The target was an anti-sigma factor antagonist from the PVC group of bacteria, possibly a single domain of the protein.

Target sequence: MKIEVRNESGVAIIKPDGRMDFNALSEFTGALNRSIQEGANKILIDFSSLEYMSSAGIRALMEGMKRLEPRHGVMAFCDLHPQIKELFEVVQLNKIFPIYSSEFEALDALMS

Starting nanobody, numbered sequentially along its chain: EVQLVESGGGLVQAGGSLRLSCVASGITLENNIVAWYRQPPGNERDWVATILSDFAFYADSVKGRFTVSRDNAKNTLYLQMNSLEPEDTATYYCWDYDANIWGQGTLVTVSS

All structures and effects described here were predicted by computation and judged at the interface, not measured.

## Variant 1: position 57

Mutating the nanobody's phenylalanine 57 to tyrosine gave what was expected to be a weaker binder. Both rings lay against target Val91 and Gln92 from this CDR2 position, and the added hydroxyl found no hydrogen-bond partner. The binder's framework Trp47 also lost touch with Gln92. The starting design remained the parent.

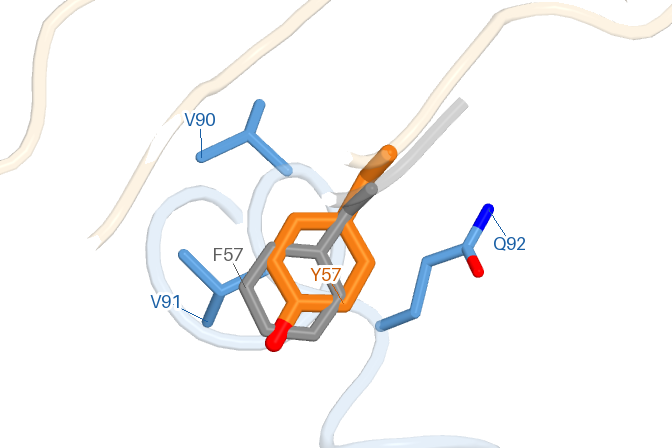
Phenylalanine 57 to tyrosine beside target Val90, Val91 and Gln92, with the old side chain gray, the new one orange and the target blue. These views use one predicted model apiece and draw its polar contacts as dashes; a bond that most other predictions lack is treated as absent in the text.

## Variant 2: position 97

The calculation strongly disfavored tyrosine 97 to leucine, in CDR3. The tyrosine had touched target Tyr52, Met53, Ser54 and Leu87 and hydrogen-bonded to the Met53 backbone. Leucine, shorter and without a polar group, reached only Ser54 and Leu87, and binder Trp47 again left target Gln92. Hydrophobic bulk alone seemed insufficient here.

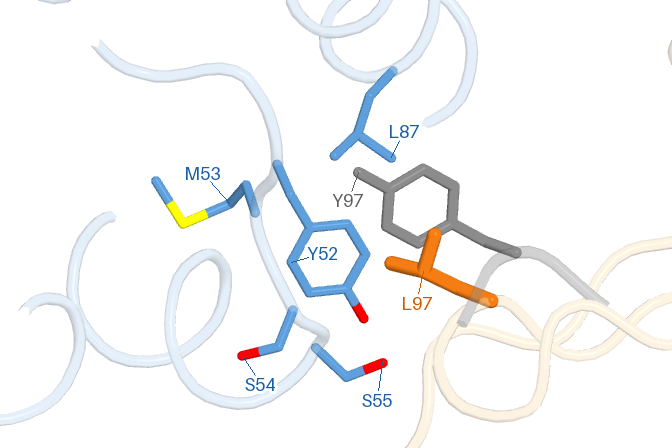
Tyrosine 97 to leucine, with target Tyr52, Met53, Ser54 and Leu87.

## Variant 3: positions 33 and 57

Isoleucine 33 to serine, combined with phenylalanine 57 to isoleucine, was heavily disfavored, and the complex could not be modelled reliably. In the parent, CDR1 residue Ile33 had made a backbone hydrogen bond to target Ser55 and nestled against Ser55, Ile58 and Val91. A small polar serine would probably cover that largely hydrophobic patch poorly, although the two mutations were not separated.

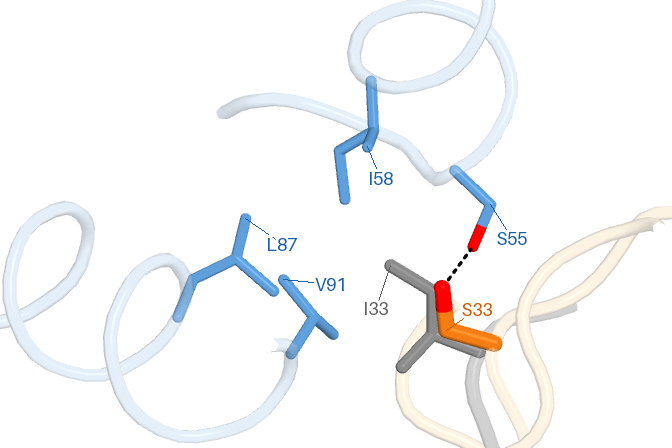
Isoleucine 33 to serine, with target Ser55, Ile58, Leu87 and Val91.

## Variant 4: positions 53 and 98

A much weaker binder was predicted for serine 53 to asparagine with aspartate 98 to glutamate. Position 53 only grazed target Arg59 in either form. In CDR3, glutamate kept the aspartate's hydrogen bonds to target Tyr52 and Ser55, but leaned on Ser54 instead of Ser55, while binder Tyr97 lost contact with Ser54. The longer acid may have crowded this polar site, though the asparagine could also have contributed.

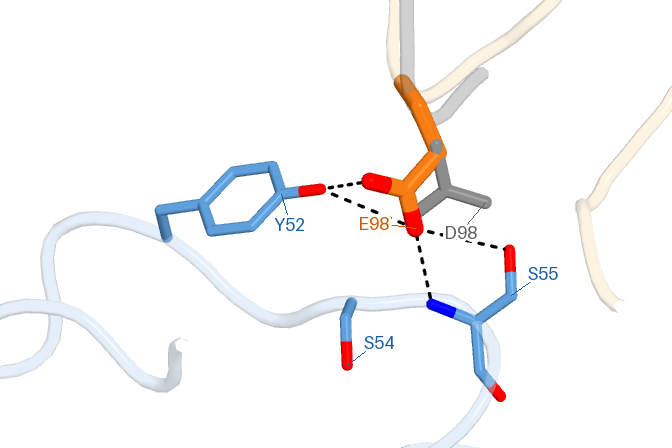
Aspartate 98 to glutamate, with target Tyr52, Ser54 and Ser55.

## Variant 5: position 57

Phenylalanine 57 to leucine was disfavored by the calculation. Leucine met target Val91 and Gln92 just as the ring had, so the contacts did not explain the decline.

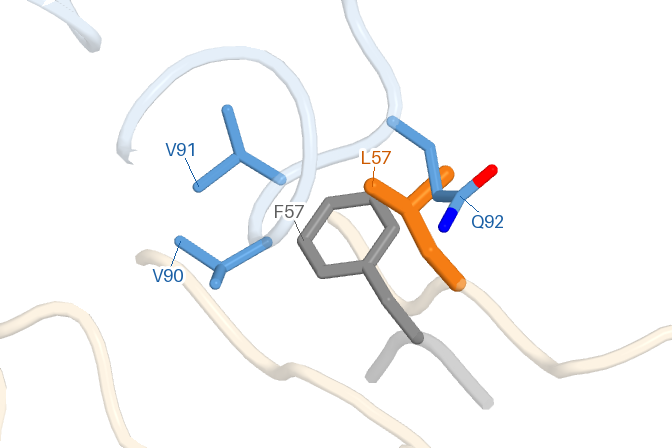
Phenylalanine 57 to leucine, with target Val90, Val91 and Gln92.

## Variant 6: positions 55 and 95

With phenylalanine 55 to serine and tryptophan 95 to tyrosine, the nanobody was expected to bind far more weakly, and its placement on the target became uncertain. Phe55 in CDR2 had rested on target Met62, while Trp95 in CDR3 had brushed Val90. Both mutations removed hydrophobic surface, and either could have been responsible.

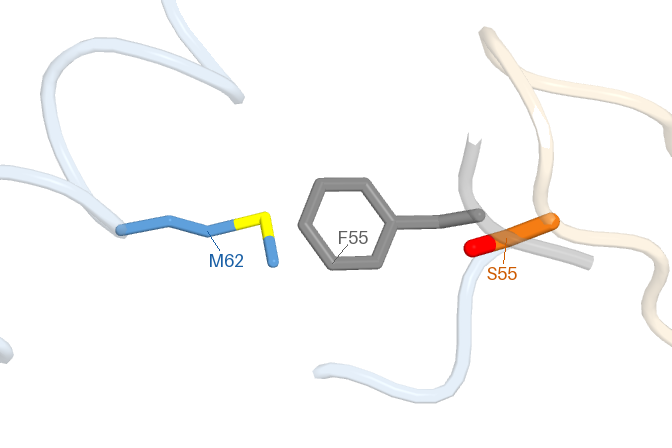
Phenylalanine 55 to serine, with target Met62.

## Variant 7: positions 30 and 52

The pairing of glutamate 30 to aspartate and leucine 52 to glutamine was strongly disfavored, yielding no trustworthy binding arrangement. Glu30 in CDR1 had no lasting contact with the target, whereas Leu52 in CDR2 lay against the helical residues Ile58 and Arg59. Putting a polar amide beside Ile58 was the likelier problem, but that mutation was not tested alone.

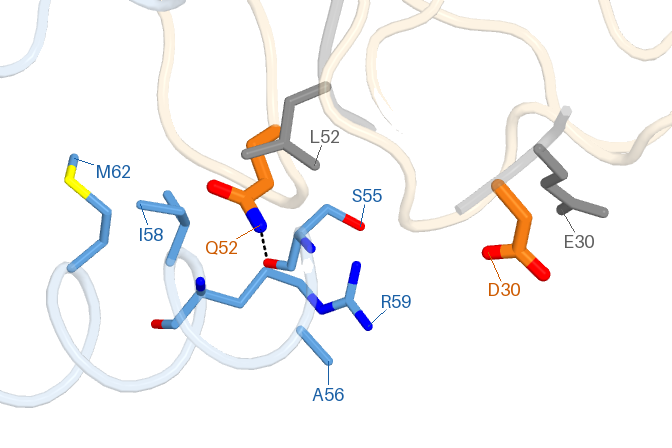
Leucine 52 to glutamine and glutamate 30 to aspartate, with target Ser55, Ile58, Arg59 and Met62.

## Variant 8: position 57

Changing phenylalanine 57 to glutamine produced a weaker predicted binder. Glutamine stayed against target Gln92 but gave up Val91, and its amide gained no hydrogen bond. The lost contact was an incomplete explanation, since tyrosine and leucine had kept it and were also disfavored.

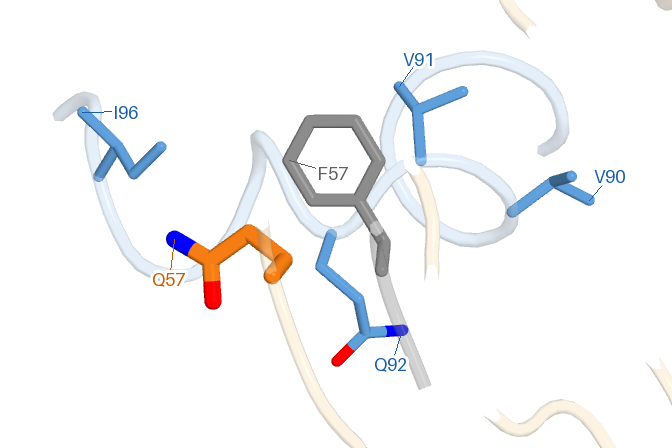
Phenylalanine 57 to glutamine, with target Val91, Gln92 and Ile96.

## Variant 9: positions 31 and 57

Asparagine 31 to glycine, together with phenylalanine 57 to arginine, was favored by the calculation. Position 31 in CDR1 kept its hydrogen bond to target Arg59, which used the binder's backbone and needed no side chain. Arginine, like glutamine before it, touched target Gln92 but not Val91. With no new contact, the reason for the gain was unclear, and neither mutation could be credited alone. This variant became the parent.

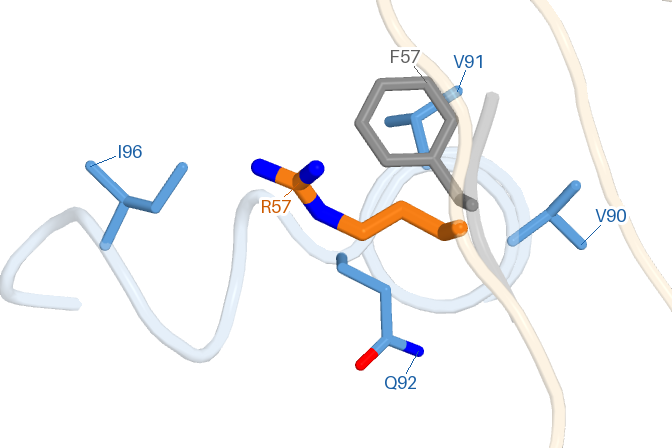
Phenylalanine 57 to arginine, with target Val91, Gln92 and Ile96.

## Variant 10: position 97

The variant carrying tyrosine 97 to histidine was expected to be a weaker binder than the new parent. Histidine preserved the hydrogen bond to the backbone of target Met53 and the contacts with Ser54 and Leu87. Its smaller, more polar ring perhaps filled the site less well. The penalty was milder than that of leucine in the earlier parent, consistent with a role for the hydrogen bond.

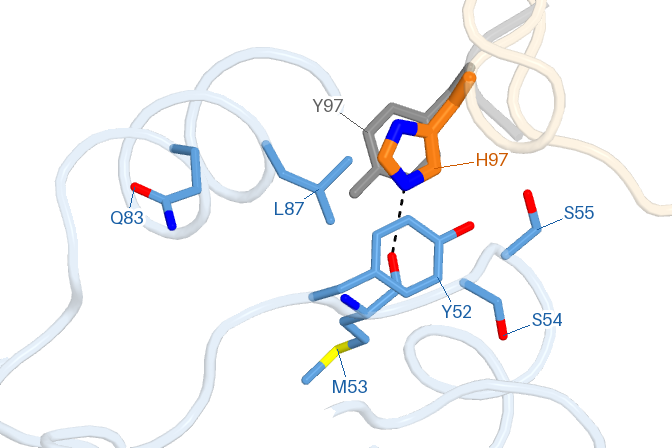
Tyrosine 97 to histidine, with target Tyr52, Met53, Ser54 and Leu87.

## Variant 11: position 52

Leucine 52 to proline was sharply disfavored, leaving no dependable model of the complex. Proline lacks the reach that had brought leucine against target Ile58 and Arg59, and its constrained backbone may have distorted CDR2. This single mutation showed that the position was sensitive in its own right.

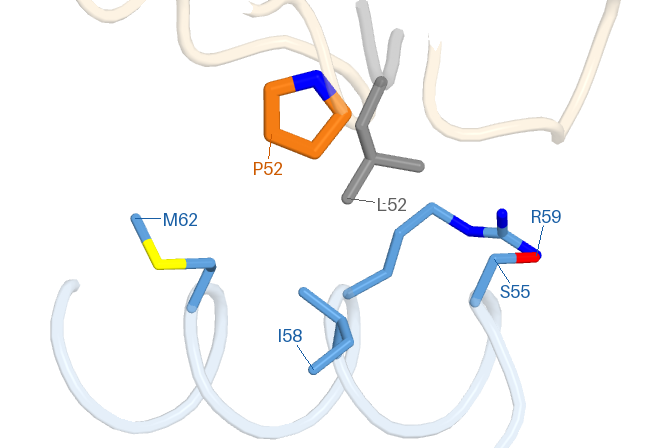
Leucine 52 to proline, with target Ile58, Arg59 and Met62.

## Variant 12: position 55

A stronger binder was expected from phenylalanine 55 to tyrosine. Phenylalanine had contacted only target Met62. Tyrosine retained that contact, extended to Val91 and Ile96, and hydrogen-bonded to the Val91 backbone. Its hydroxyl probably anchored the ring among these hydrophobic side chains by pairing with a main-chain polar group. The mutation was carried into the parent.

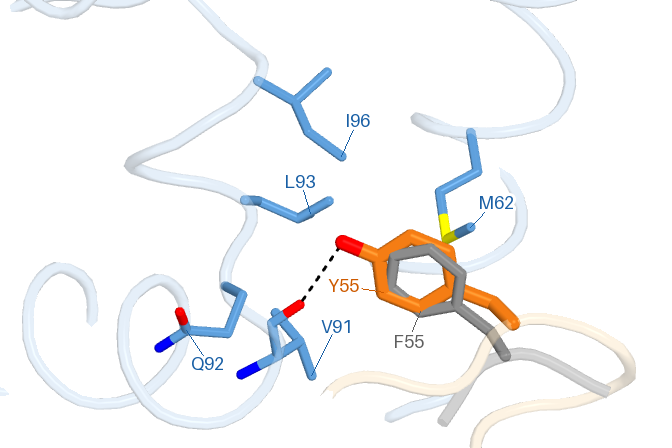
Phenylalanine 55 to tyrosine, with target Met62, Val91 and Ile96.

## Variant 13: position 95

Replacing tryptophan 95 with aspartate made for a much weaker predicted binder. In this parent the indole sat against target Val90, whereas aspartate held no consistent contact. A short, charged side chain was a poor match for valine, and losing the large ring may also have unsettled CDR3.

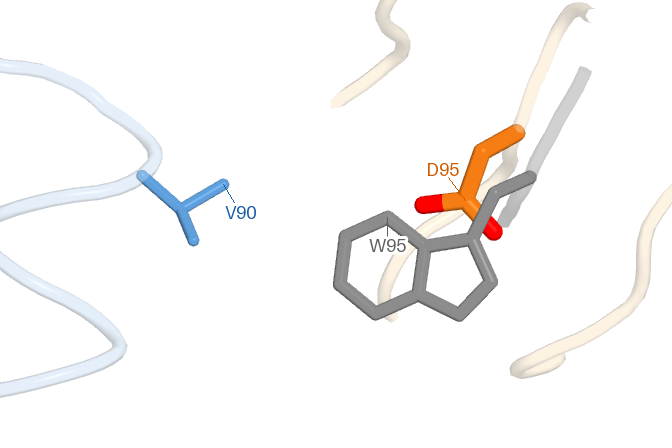
Tryptophan 95 to aspartate, with target Val90.

## Variant 14: positions 57 and 98

The calculation heavily disfavored arginine 57 to tyrosine with aspartate 98 to threonine, and it could not settle on a credible complex. Arg57 had lain along target Gln92, and Asp98 had hydrogen-bonded to both the side chain and backbone of target Ser55. Tyrosine 57 had been less damaging in the starting design, which cast suspicion on the lost carboxylate without proving it responsible.

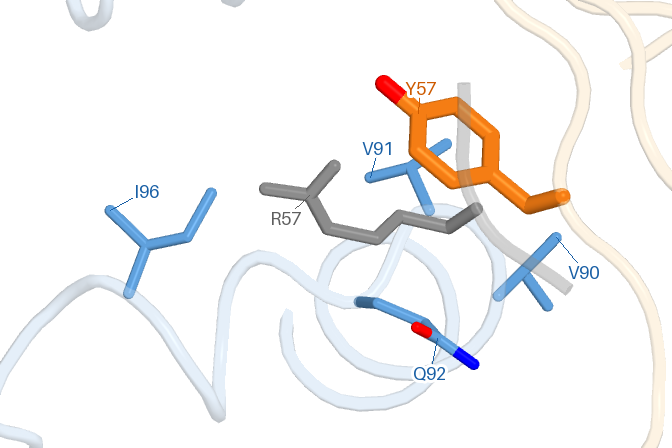
Arginine 57 to tyrosine, with target Val91, Gln92 and Ile96.

## Variant 15: position 55

Tyrosine 55 to arginine was expected to weaken binding greatly. Arginine still reached target Met62 but lost Val91, Ile96 and the backbone hydrogen bond. Elsewhere, binder Trp95 left target Val90, while binder Tyr97 picked up target Tyr52. A flexible, charged chain apparently could not replace an aromatic ring in this hydrophobic patch.

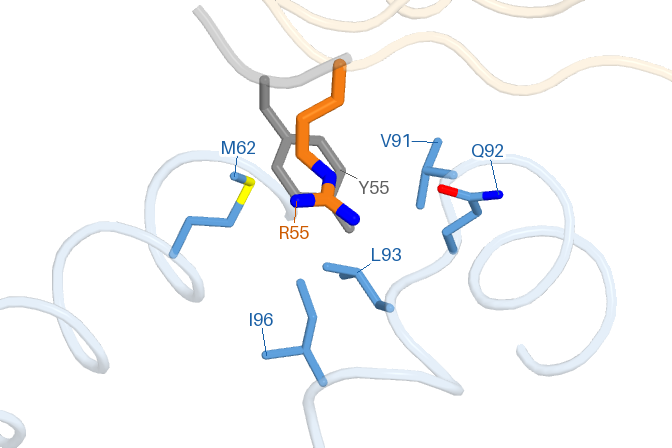
Tyrosine 55 to arginine, with target Met62, Val91 and Ile96.

## Variant 16: positions 53 and 56

Two CDR2 mutations, serine 53 to aspartate and alanine 56 to threonine, gave what was expected to be a stronger binder. Where serine had only skimmed target Arg59, aspartate formed a salt bridge with it. Position 56 made no persistent target contact before or after. The charge pair was the plausible source of the gain, although an indirect effect of threonine could not be excluded. Both mutations passed into the parent.

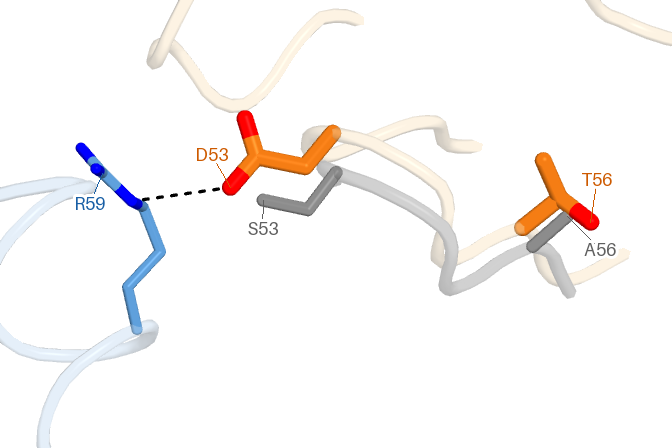
Serine 53 to aspartate and alanine 56 to threonine, with target Arg59.

## Variant 17: positions 50 and 52

Combining threonine 50 to asparagine with leucine 52 to proline was strongly disfavored, and the binding geometry became unreliable. Thr50 in CDR2 had hydrogen-bonded to the backbone of target Val90 and touched Val90 and Val91, while Leu52 had covered Ile58 and Arg59. Proline alone had already been as disruptive, so this variant revealed little about asparagine.

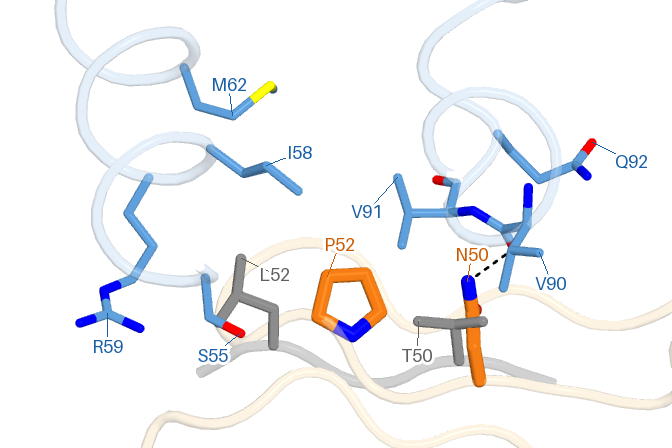
Threonine 50 to asparagine and leucine 52 to proline, with target Ile58, Arg59, Val90 and Val91.

## Variant 18: positions 32 and 53

Far weaker binding was predicted for asparagine 32 to glycine with aspartate 53 to histidine. Position 32 in CDR1 remained in marginal contact with target Ser55, but histidine lost the salt bridge to Arg59. Binder Ile33 also drew away from target Ile58, and binder Thr50 from target Val91. The result fitted a preference for an acid at position 53, though glycine may have loosened CDR1 as well.

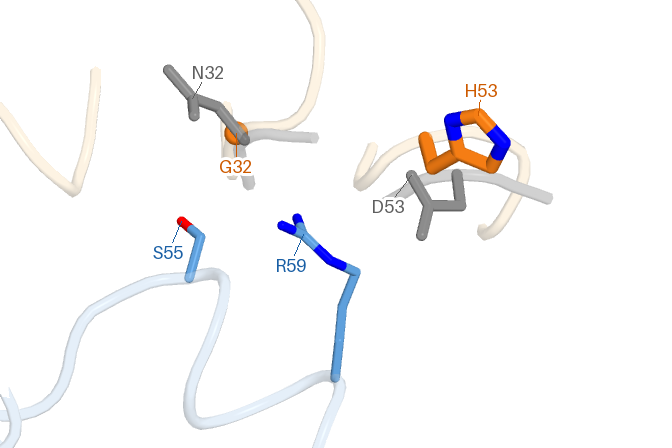
Asparagine 32 to glycine and aspartate 53 to histidine, with target Ser55 and Arg59.

## Variant 19: positions 50 and 97

Threonine 50 to histidine plus tyrosine 97 to valine was greatly disfavored, with no convincing complex emerging. Histidine may have been too bulky for the threonine's place against target Val90 and Val91. Valine could not reproduce the tyrosine's hydrogen bond to target Met53 and was unlikely to span Tyr52, Ser54 and Leu87. Their separate effects remained unknown.

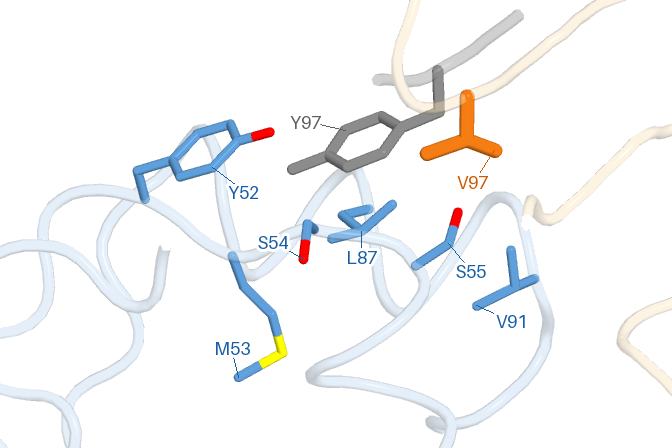
Tyrosine 97 to valine, with target Tyr52, Met53, Ser54 and Leu87.

## The resulting design and the target's preferences

The best design was variant 16, which carried Gly31, Asp53, Tyr55, Thr56 and Arg57. Its interface was modelled with confidence, and it was expected to be a much stronger binder than the starting nanobody.

Final sequence: EVQLVESGGGLVQAGGSLRLSCVASGITLEGNIVAWYRQPPGNERDWVATILDDYTRYADSVKGRFTVSRDNAKNTLYLQMNSLEPEDTATYYCWDYDANIWGQGTLVTVSS

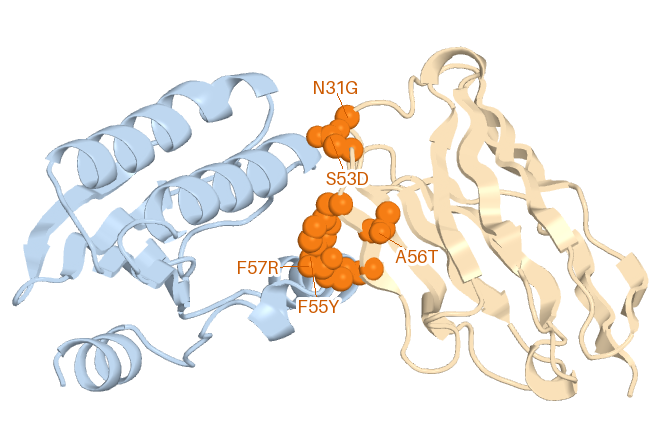
The whole final complex, with the target pale blue, the binder pale orange and the side chains that differ from the start as orange spheres.

The predictions favored hydrophobic cover for the target's helices, combined with hydrogen bonds to its backbone. Binder Ile33 and Leu52 lay against target Ile58, and binder Thr50 and Trp95 against target Val90, with the threonine also bonding to that residue's backbone. At binder position 55, tyrosine was preferred, spanning target Met62, Val91 and Ile96 while bonding to the Val91 main chain.

Around target residues 52 to 55, the favored design kept Tyr97, a large ring able to bond to Met53, and Asp98, a short acid serving Tyr52 and Ser55. It also placed an acid at binder position 53, opposite target Arg59, and arginine at 57, beside target Gln92. The evidence for these three charged residues, and for Ile33 and Thr50, came only from paired mutations.

The clearest things the predictions advised against in the binder were proline at 52, arginine at 55, aspartate at 95 and smaller side chains at 97. Tyrosine, leucine and glutamine at 57 were also disfavored relative to phenylalanine. Overall, the calculation favored keeping the hydrophobic contacts intact and placing polar groups where the target offered a partner.